An arginine juts from a loop at one edge of this binding site, its positive charge next to a phenylalanine and a threonine. Nearby lie a short helix, another loop bearing a second arginine, and strands that mix greasy and charged side chains. The target is an Ig-like domain-containing protein from Epibacterium ulvae, and the binder is an 84-residue minibinder with three helices.

Target sequence: MKKLFLATVLVISSVAAAQSETYRCKFHDPGRYNTIPKEVLVKVAPNNAGAEVVDPILLSERQAPKAARFVDNNSKLLRVRWRVDGATFRGGAKSDMDFSMVYRKARNRASITLTIANFDNTDSGTGHCVLE

Starting binder: SREELIKKIAKEIIKLLKSMIKEIEDEEKKIKKDPNFSIDSGGKFLKGEEAKAEALSILAFEKMKLNPMLDEENLKKVVRFVLN

Folding the sequences together gives this model.
Amino acid sequence: MKKLFLATVLVISSVAAAQSETYRCKFHDPGRYNTIPKEVLVKVAPNNAGAEVVDPILLSERQAPKAARFVDNNSKLLRVRWRVDGATFRGGAKSDMDFSMVYRKARNRASITLTIANFDNTDSGTGHCVLE
Amino acid sequence: SREELIKKIAKEIIKLLKSMIKEIEDEEKKIKKDPNFSIDSGGKFLKGEEAKAEALSILAFEKMKLNPMLDEENLKKVVRFVLN
Repeated sequence: MKKLFLATVLVISSVAAAQSETYRCKFHDPGRYNTIPKEVLVKVAPNNAGAEVVDPILLSERQAPKAARFVDNNSKLLRVRWRVDGATFRGGAKSDMDFSMVYRKARNRASITLTIANFDNTDSGTGHCVLE
Repeated sequence: SREELIKKIAKEIIKLLKSMIKEIEDEEKKIKKDPNFSIDSGGKFLKGEEAKAEALSILAFEKMKLNPMLDEENLKKVVRFVLN
């Protein structure tokens, strides 16, 4: 029953007008609480001026694309932080989800962490990115 | 035109989302009629009616997440982001 949902929705991606960099990152482990997205798309503006994020949770909450709250993109690392406001959980509860991702370019290794505001819990995963 | 392409892509995404919902609904039907259904959930192995209730709850949540994505105007915004 596993679906490649985000990959399917974003299969049409193209950087034909590329003044910005777009990173497609895949994470294979849904995390301890099944909250780590399988795929995240990050578009970083020229001169590190900002970033926008699309992930399946943002799509479900109609918040995509979402402006990153923090971005730092250099030759070694891409760091991005974003929030899903009032995300819906099983049982109907709503809480903010704060994501932080670090992509280490030389080793093609991405780490993602999640903090959920009302639960004081964390989740995490690892993956890799492709620069499109 | 670029807007016509964006609209076409958004409509194709909607078609795909509807297909995914259909697959979930088909799985719900299979679970309801499986006399030996079991599932591993939250580190606990479940059987019978308890297993069915848990699986159906998970599938209902997955559908609840997909339904808001069927918004063509919101999808066009995302498609513009991807193509830009």

Every structure and every change in binding described here comes from computation, not from measurement. Each candidate makes a few substitutions in the binder and is compared with the baseline, the best design up to that point.

## Candidate 1: I9L and S57D

I9, on the binder's first helix, rests against target I12. S57, on the second, hydrogen-bonds to the first of those arginines, target R90. True or false: I9L with S57D is predicted to bind less tightly than the starting design.

Result: False; it is predicted to bind more tightly, and becomes the baseline.

L9 keeps the contact with I12, while D57 forms a salt bridge to R90, as binder E54 already does. The added charge pairing is the likelier explanation, though neither substitution is tested alone.

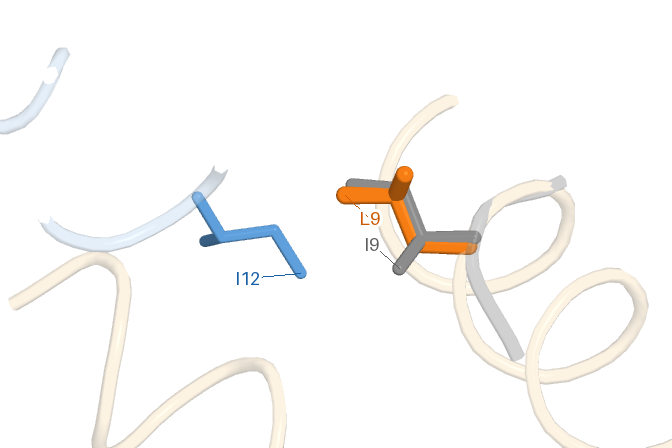
I9L beside target I12, with the old side chain in gray, the new one in orange and the target in blue. The close-ups each come from a single predicted structure, whose polar contacts are dashed; some don't hold up in repeat predictions, and the text doesn't count them.

## Candidate 2: L16M and M69H

L16 touches target T8, and M69 lies against L59 and S60 in the target's short helix. Can L16M with M69H be regarded as beneficial?

Result: No, it is predicted to be highly detrimental.

No reliable binding pose emerges. Histidine is more polar and less pliable than methionine, so it may fit poorly against L59, but L16M could contribute too.

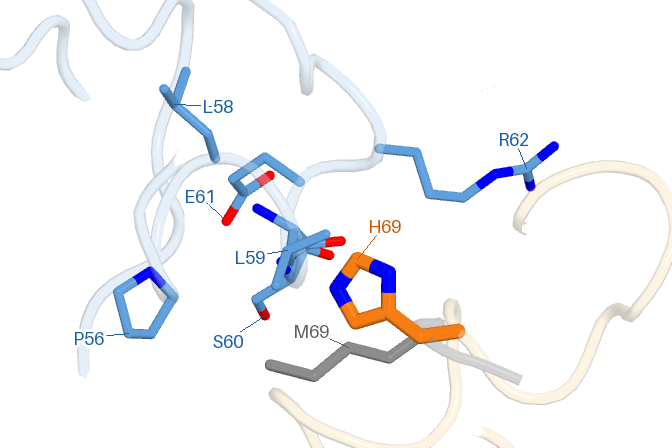
M69H laid onto the earlier pose, near target P56, L59, S60 and R62.

## Candidate 3: M20Y and V82M

M20 contacts target F5, and V82, on the binder's third helix, contacts target I12. What is the expected binding consequence of M20Y with V82M?

Result: Decline.

Y20 meets target M1 instead, and M82 reaches both I12 and L41. Elsewhere, binder M64 loses target T88. The larger side chains may make their contacts at the expense of the wider fit.

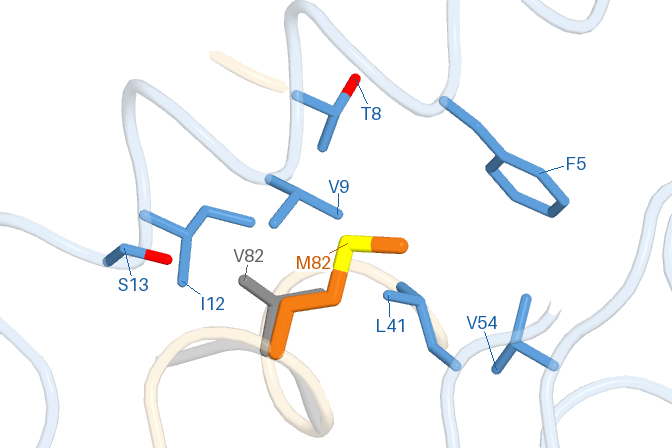
V82M among target residues including I12, S13, L41 and V54.

## Candidate 4: E62D and P68G

Both positions are on the second helix. Binder E62 grazes target M1, while P68 presses against the other arginine, target R62. Would E62D with P68G compromise the binder's hold?

Result: Unlikely; the hold is predicted to tighten, and this becomes the baseline.

D62 only brushes target K2, but the backbones of G68 and binder L70 now hydrogen-bond to R62. Binder K65 trades its hydrogen bond to target S60 for packing. Removing the proline ring plausibly lets the backbone settle around the arginine, although E62D may share the credit.

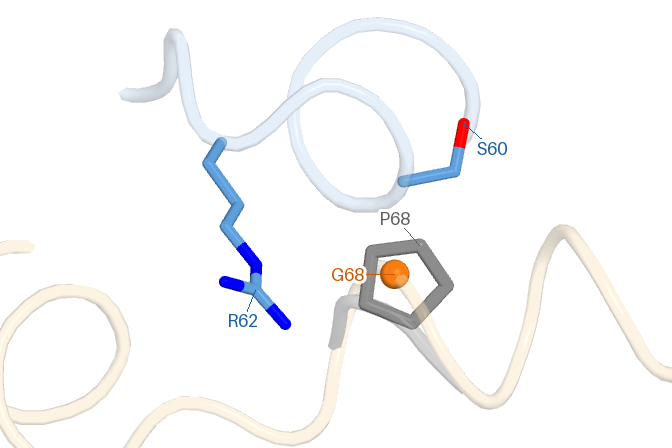
P68G next to target S60 and R62.

## Candidate 5: G68S, M69H and L83M

G68 holds target R62 through its backbone, M69 contacts target F5, P56, L59 and S60, and L83 skims target I12 and V15. True or false: G68S, M69H and L83M together weaken predicted binding.

Result: True, and by a wide margin.

Again the binder has no dependable pose. M69H is common to both such cases, which suggests that the methionine's hydrophobic packing matters.

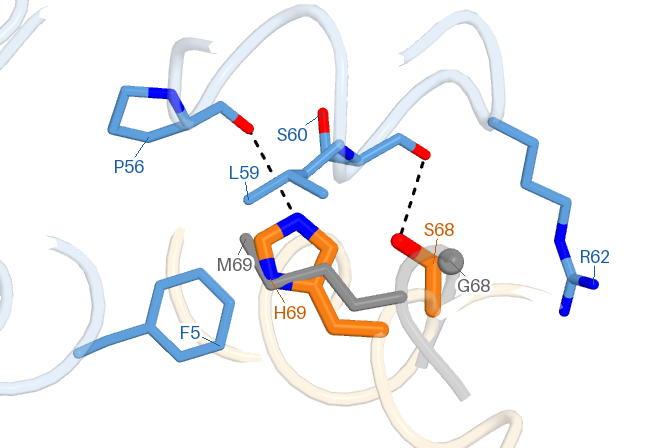
M69H and G68S with target F5, P56, L59, S60 and R62.

## Candidate 6: N74F and V82L

On the third helix, N74 sits against target R62 and V82 against target S13. Does N74F with V82L benefit engagement of the target?

Result: No, it is predicted to be detrimental.

F74 spreads over target L59, R62 and A64, L82 only grazes I12 and L41, and binder K77 gains target P65. Despite the added contacts, a ring may be too bulky beside the R62 loop.

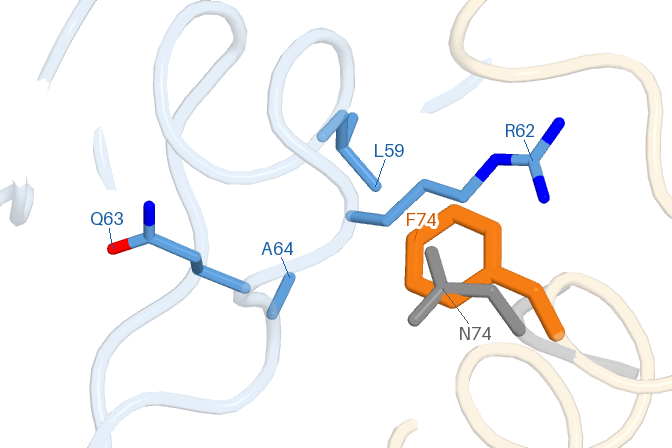
N74F beside target L59, R62, Q63 and A64.

## Candidate 7: D57S and N74L

D57 is salt-bridged to target R90, and N74 lies against target R62. What verdict describes the predicted effect of D57S with N74L?

Result: Decline, and a steep one.

S57 falls back to a hydrogen bond with R90. L74 touches target L59 and R62, while binder L70 loses its bond to R62. Disturbing both arginine sites at once probably accounts for the size of the drop.

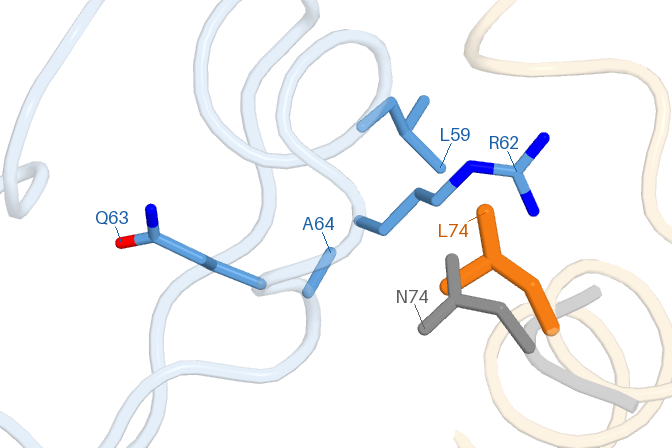
L74 in place of N74, near target L59, R62, Q63 and A64.

## Candidate 8: K77M and N84E

K77 lightly touches target A64 and P65. N84, the binder's last residue, shares a backbone-to-backbone hydrogen bond with target A17. Would K77M with N84E loosen the hold?

Result: Yes, the prediction is a looser hold.

M77 makes the same faint contacts, while E84 merely skims target A16 to A18 and K43, forming no salt bridge. The lost backbone bond may be the cost.

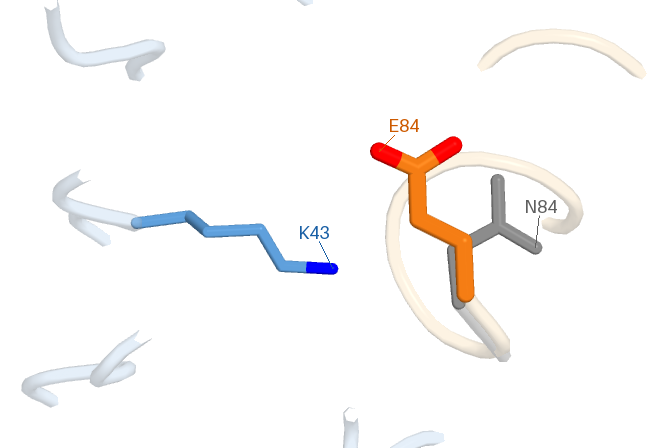
N84E near target K43.

## Candidate 9: K65Q, G68Q and N84L

K65 rests on target S60, and the backbones of G68 and N84 bond to target R62 and A17, respectively. True or false: K65Q, G68Q and N84L give a weaker predicted binder.

Result: True, it is expected to bind less tightly.

Q65 and Q68 both contact S60, and Q68 keeps the bond to R62. However, binder L70 loses its own, and L84 gives up A17 for a glancing touch on target K43. A side chain at 68 may crowd the turn, or the altered terminus may be responsible.

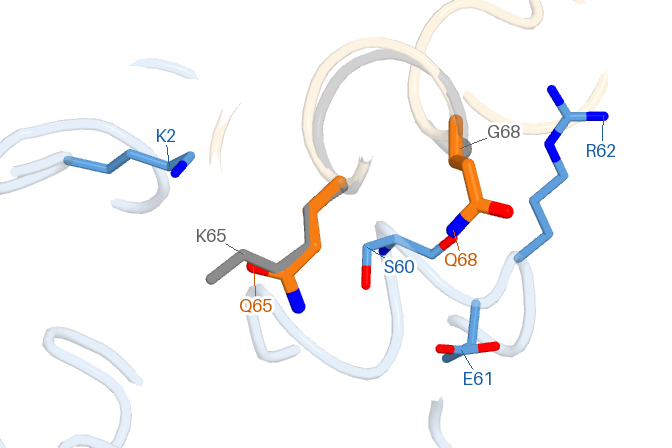
G68Q and K65Q with target K2, S60, E61 and R62.

## Candidate 10: E54W, G68S and V82T

E54 forms a salt bridge with target R90, G68 bonds to target R62, and V82 touches target S13. Can E54W, G68S and V82T be counted as beneficial?

Result: No, they are predicted to be strongly detrimental.

The pose shifts, and W54 hardly reaches R90. S68 keeps the R62 bond and adds target S60, and T82 gains a backbone bond to target S14, but binder M64 loses T88 and L70 loses R62. Giving up the acid at 54 is one plausible cause.

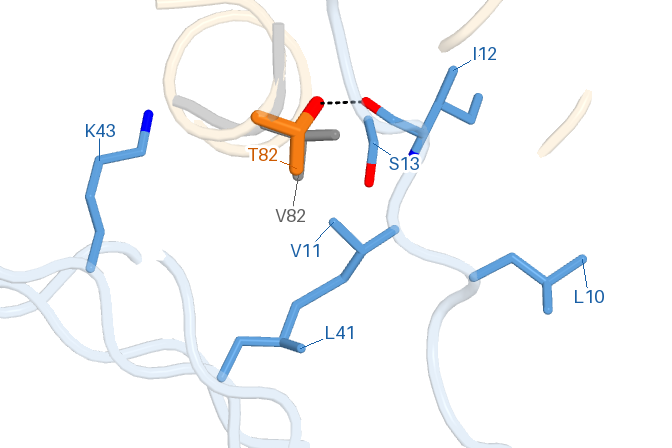
V82T near target I12, S13, L41 and K43.

## Candidate 11: L59F and N74Y

Binder L59 has no lasting target contact, while N74 touches target R62. What do L59F and N74Y do to predicted binding?

Result: Decline, by a lot.

F59 stays out of contact. Y74 covers target L59, R62 and A64 and hydrogen-bonds to the A64 backbone, but binder L70 loses R62 and binder F81 loses target L41. Bulk at 74 again seems to disturb the surrounding fit.

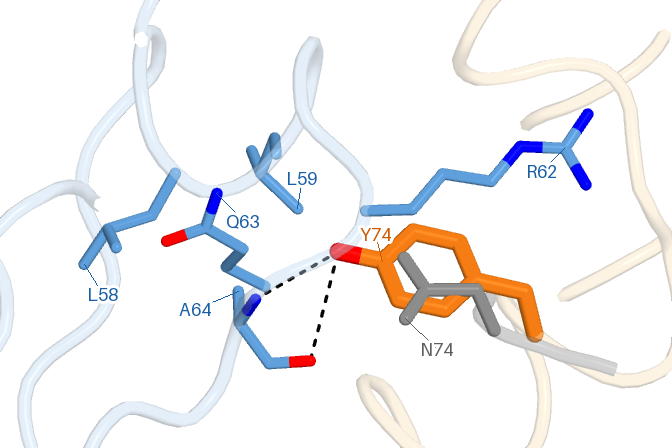
N74Y among target L58, L59, R62, Q63 and A64.

## Candidate 12: L16V and E27I

On the first helix, L16 contacts target F5 and T8, whereas E27 has no consistent partner. Would L16V with E27I compromise the hold?

Result: Unlikely; the predicted hold stays about the same, and the baseline stands.

Neither new residue keeps steady contact with the target, which suggests that the packing of L16 contributes little.

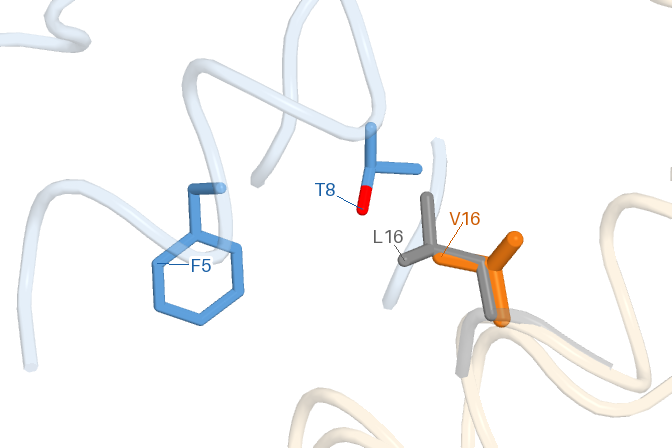
L16V beside target F5 and T8.

## Candidate 13: I13L, N74T and V82L

Binder I13 contacts target F5 and V9, N74 contacts target R62, and V82 contacts target S13. True or false: I13L, N74T and V82L lower the predicted affinity.

Result: False; predicted affinity rises, and this becomes the baseline.

L13 has no steady partner, T74 stays against R62, and L82 grazes target L41. Binder V78 moves from target L59 to V54, and L70 loses its R62 bond, so that bond appears dispensable. The contacts do not clearly explain the gain. V82L was also in the weaker candidate 6, hinting that compact threonine suits position 74 better than phenylalanine, though I13L may matter too.

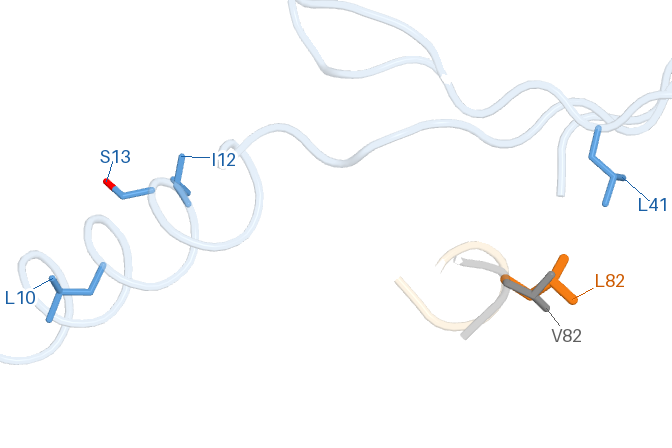
V82L near target L10, I12, S13 and L41.

## Candidate 14: N67Q, T74W and V78M

N67 brushes target R62, T74 rests on it, and V78 sits against target V54 and A64. Are N67Q, T74W and V78M beneficial for engagement?

Result: No, the predicted harm is large.

No trustworthy pose is found. All three side chains grow, and tryptophan at 74 fits the pattern of bulky residues faring poorly there.

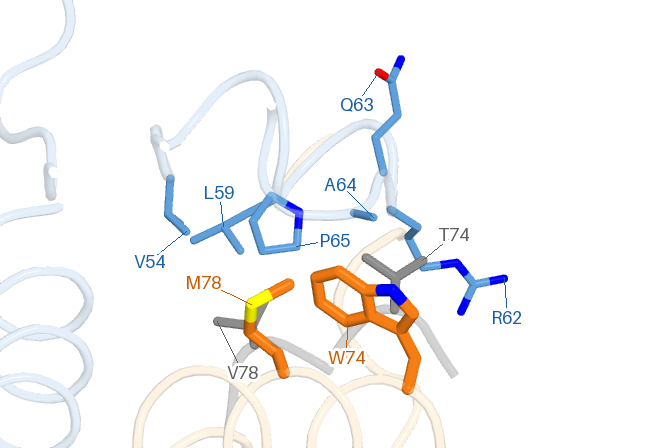
V78M and T74W with target V54, L59, R62, A64 and P65.

## Candidate 15: F61Y, V78Y and F81R

F61 lies on target T88, F89 and R90, and V78 on target V54 and A64. F81 touches target L41, K43, E52, V54 and P65, and its backbone bonds to K43. Which word sums up F61Y, V78Y and F81R?

Result: Decline, predicted to be severe.

The binder adopts a different pose. Y61 has no stable contact and R81 reaches only A64 and P65, although Y78 packs widely and bonds to the backbone of target Q63. The two phenylalanines probably served as anchors, and charged arginine is a poor stand-in on a partly greasy surface.

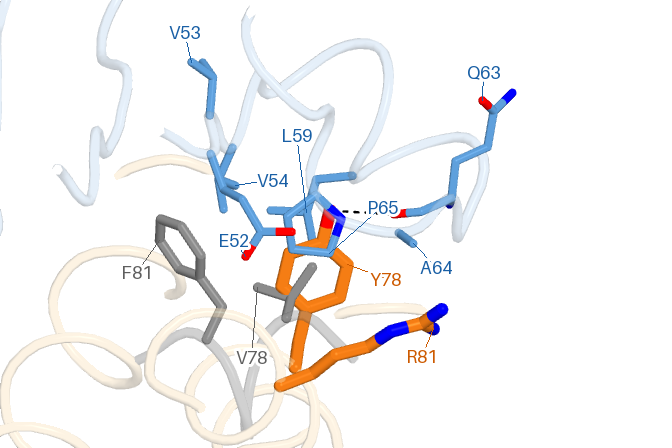
V78Y and F81R among target E52, V54, L59, Q63, A64 and P65.

## Candidate 16: R2E and L16V

In the present baseline, neither R2 nor L16 on the first helix stays in touch with the target. Would R2E with L16V weaken the hold?

Result: Unlikely; little change is predicted, and neither is kept.

E2 remains out of contact, while V16 meets target L4 and F5. As in candidate 12, contacts at position 16 seem to count for little.

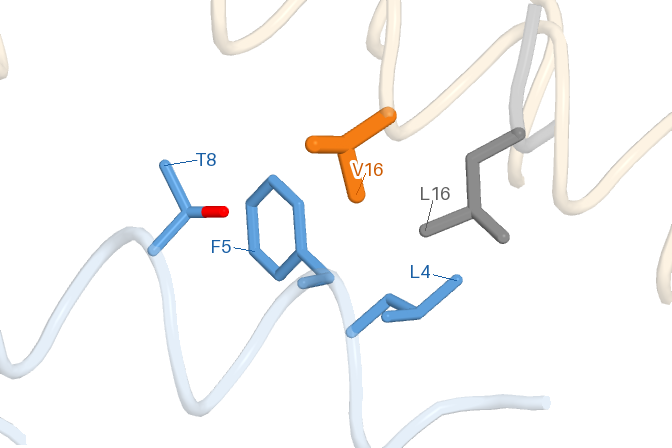
L16V next to target L4, F5 and T8.

## Candidate 17: E50N, D57E and F61Y

E50 has no regular target partner, D57 pairs with target R90, and F61 covers target T88 to R90. True or false: E50N, D57E and F61Y are predicted to bind less tightly than the baseline.

Result: True, predicted binding is weaker.

The pose is different, and none of the new residues holds a target contact. Both substitutions near R90 look conservative, so this patch may be sensitive to an extra methylene or hydroxyl. Both candidates carrying F61Y change pose, though neither isolates it.

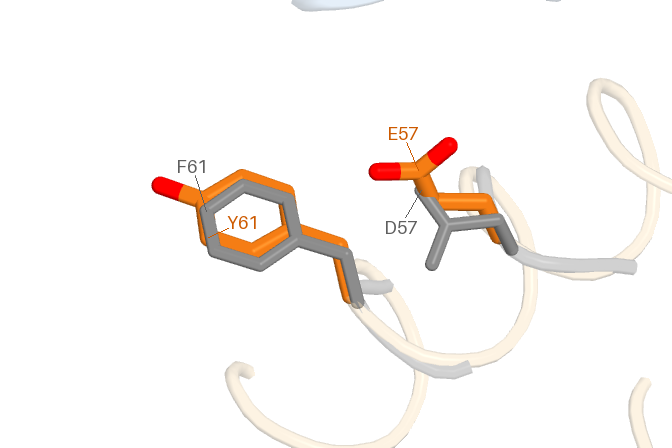
F61Y and D57E, with the old binder laid onto the new pose and no target residue close enough to draw.

## Candidate 18: L17F and I24V

L17 and I24, both on the first helix, lack steady target contacts. Can L17F with I24V be considered beneficial?

Result: No, it is predicted to be inconsequential, so the baseline stays.

The pose shifts, F17 reaches target L59, and V24 stays out of contact. Binder D71 loses a salt bridge to target R62, so gain and loss may cancel.

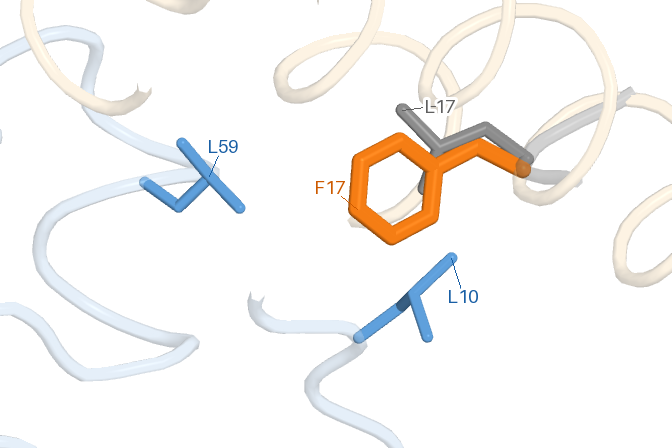
L17F near target L10 and L59, with the old binder laid onto the new pose.

## Candidate 19: I24V and K29E

Neither I24 nor K29, further along the first helix, engages the target consistently. What change in predicted binding follows from I24V with K29E?

Result: None.

V24 and E29 also make no lasting contact, which probably explains why even a charge reversal passes unnoticed.

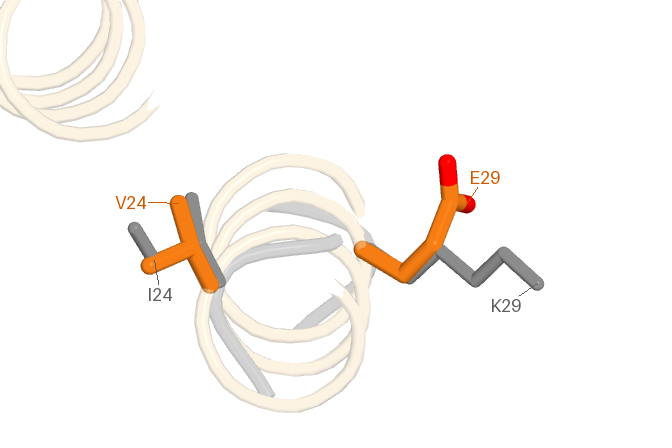
I24V and K29E, with the old binder laid onto the new pose and no target residue near enough to show.

## What this target wants

The best design is candidate 13, which carries I9L, I13L, S57D, E62D, P68G, N74T and V82L. It is predicted to bind far better than the starting design, and its interface is modelled with confidence.

Final binder: SREELIKKLAKELIKLLKSMIKEIEDEEKKIKKDPNFSIDSGGKFLKGEEAKAEALDILAFDKMKLNGMLDEETLKKVVRFLLN

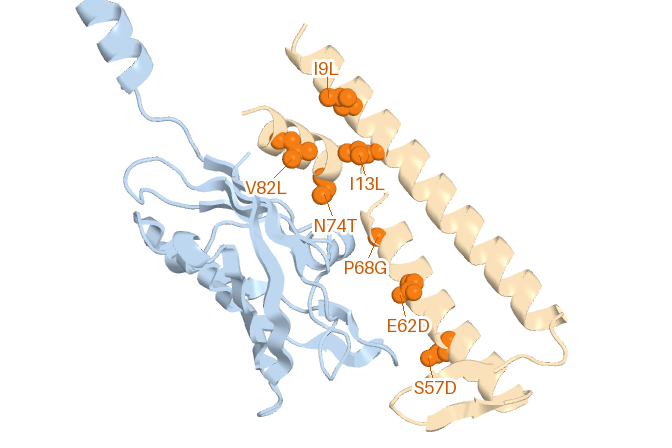
The final complex, with the target in pale blue, the binder in pale orange and side chains that differ from the start as orange spheres.

The predictions favor an interface carried by the binder's second and third helices, built around the two target arginines. At R90, they favor the acids E54 and D57, with F61 lying across target T88 to R90 and M64 on T88. At R62, they favor glycine at 68 offering a backbone hydrogen bond, D71 supplying a salt bridge, and a small polar threonine at 74.

The remaining surface appears to want well-fitted, mostly hydrophobic packing: M69 on target P56, L59 and S60, K65 beside it on S60, compact V78 on V54 and A64, and F81 across L41, K43, E52, V54 and P65. The backbones of F81 and N84 both hydrogen-bond to target K43.

Because substitutions came in groups, the warnings are inferences. The predictions disfavor large hydrophobic residues at 74, histidine at 69, bigger side chains at 68 and 78, and replacement of the phenylalanines at 61 and 81, the acids at 54 and 57, or N84. Changes confined to the first helix make little predicted difference, and extra contacts alone are no sign of a better design.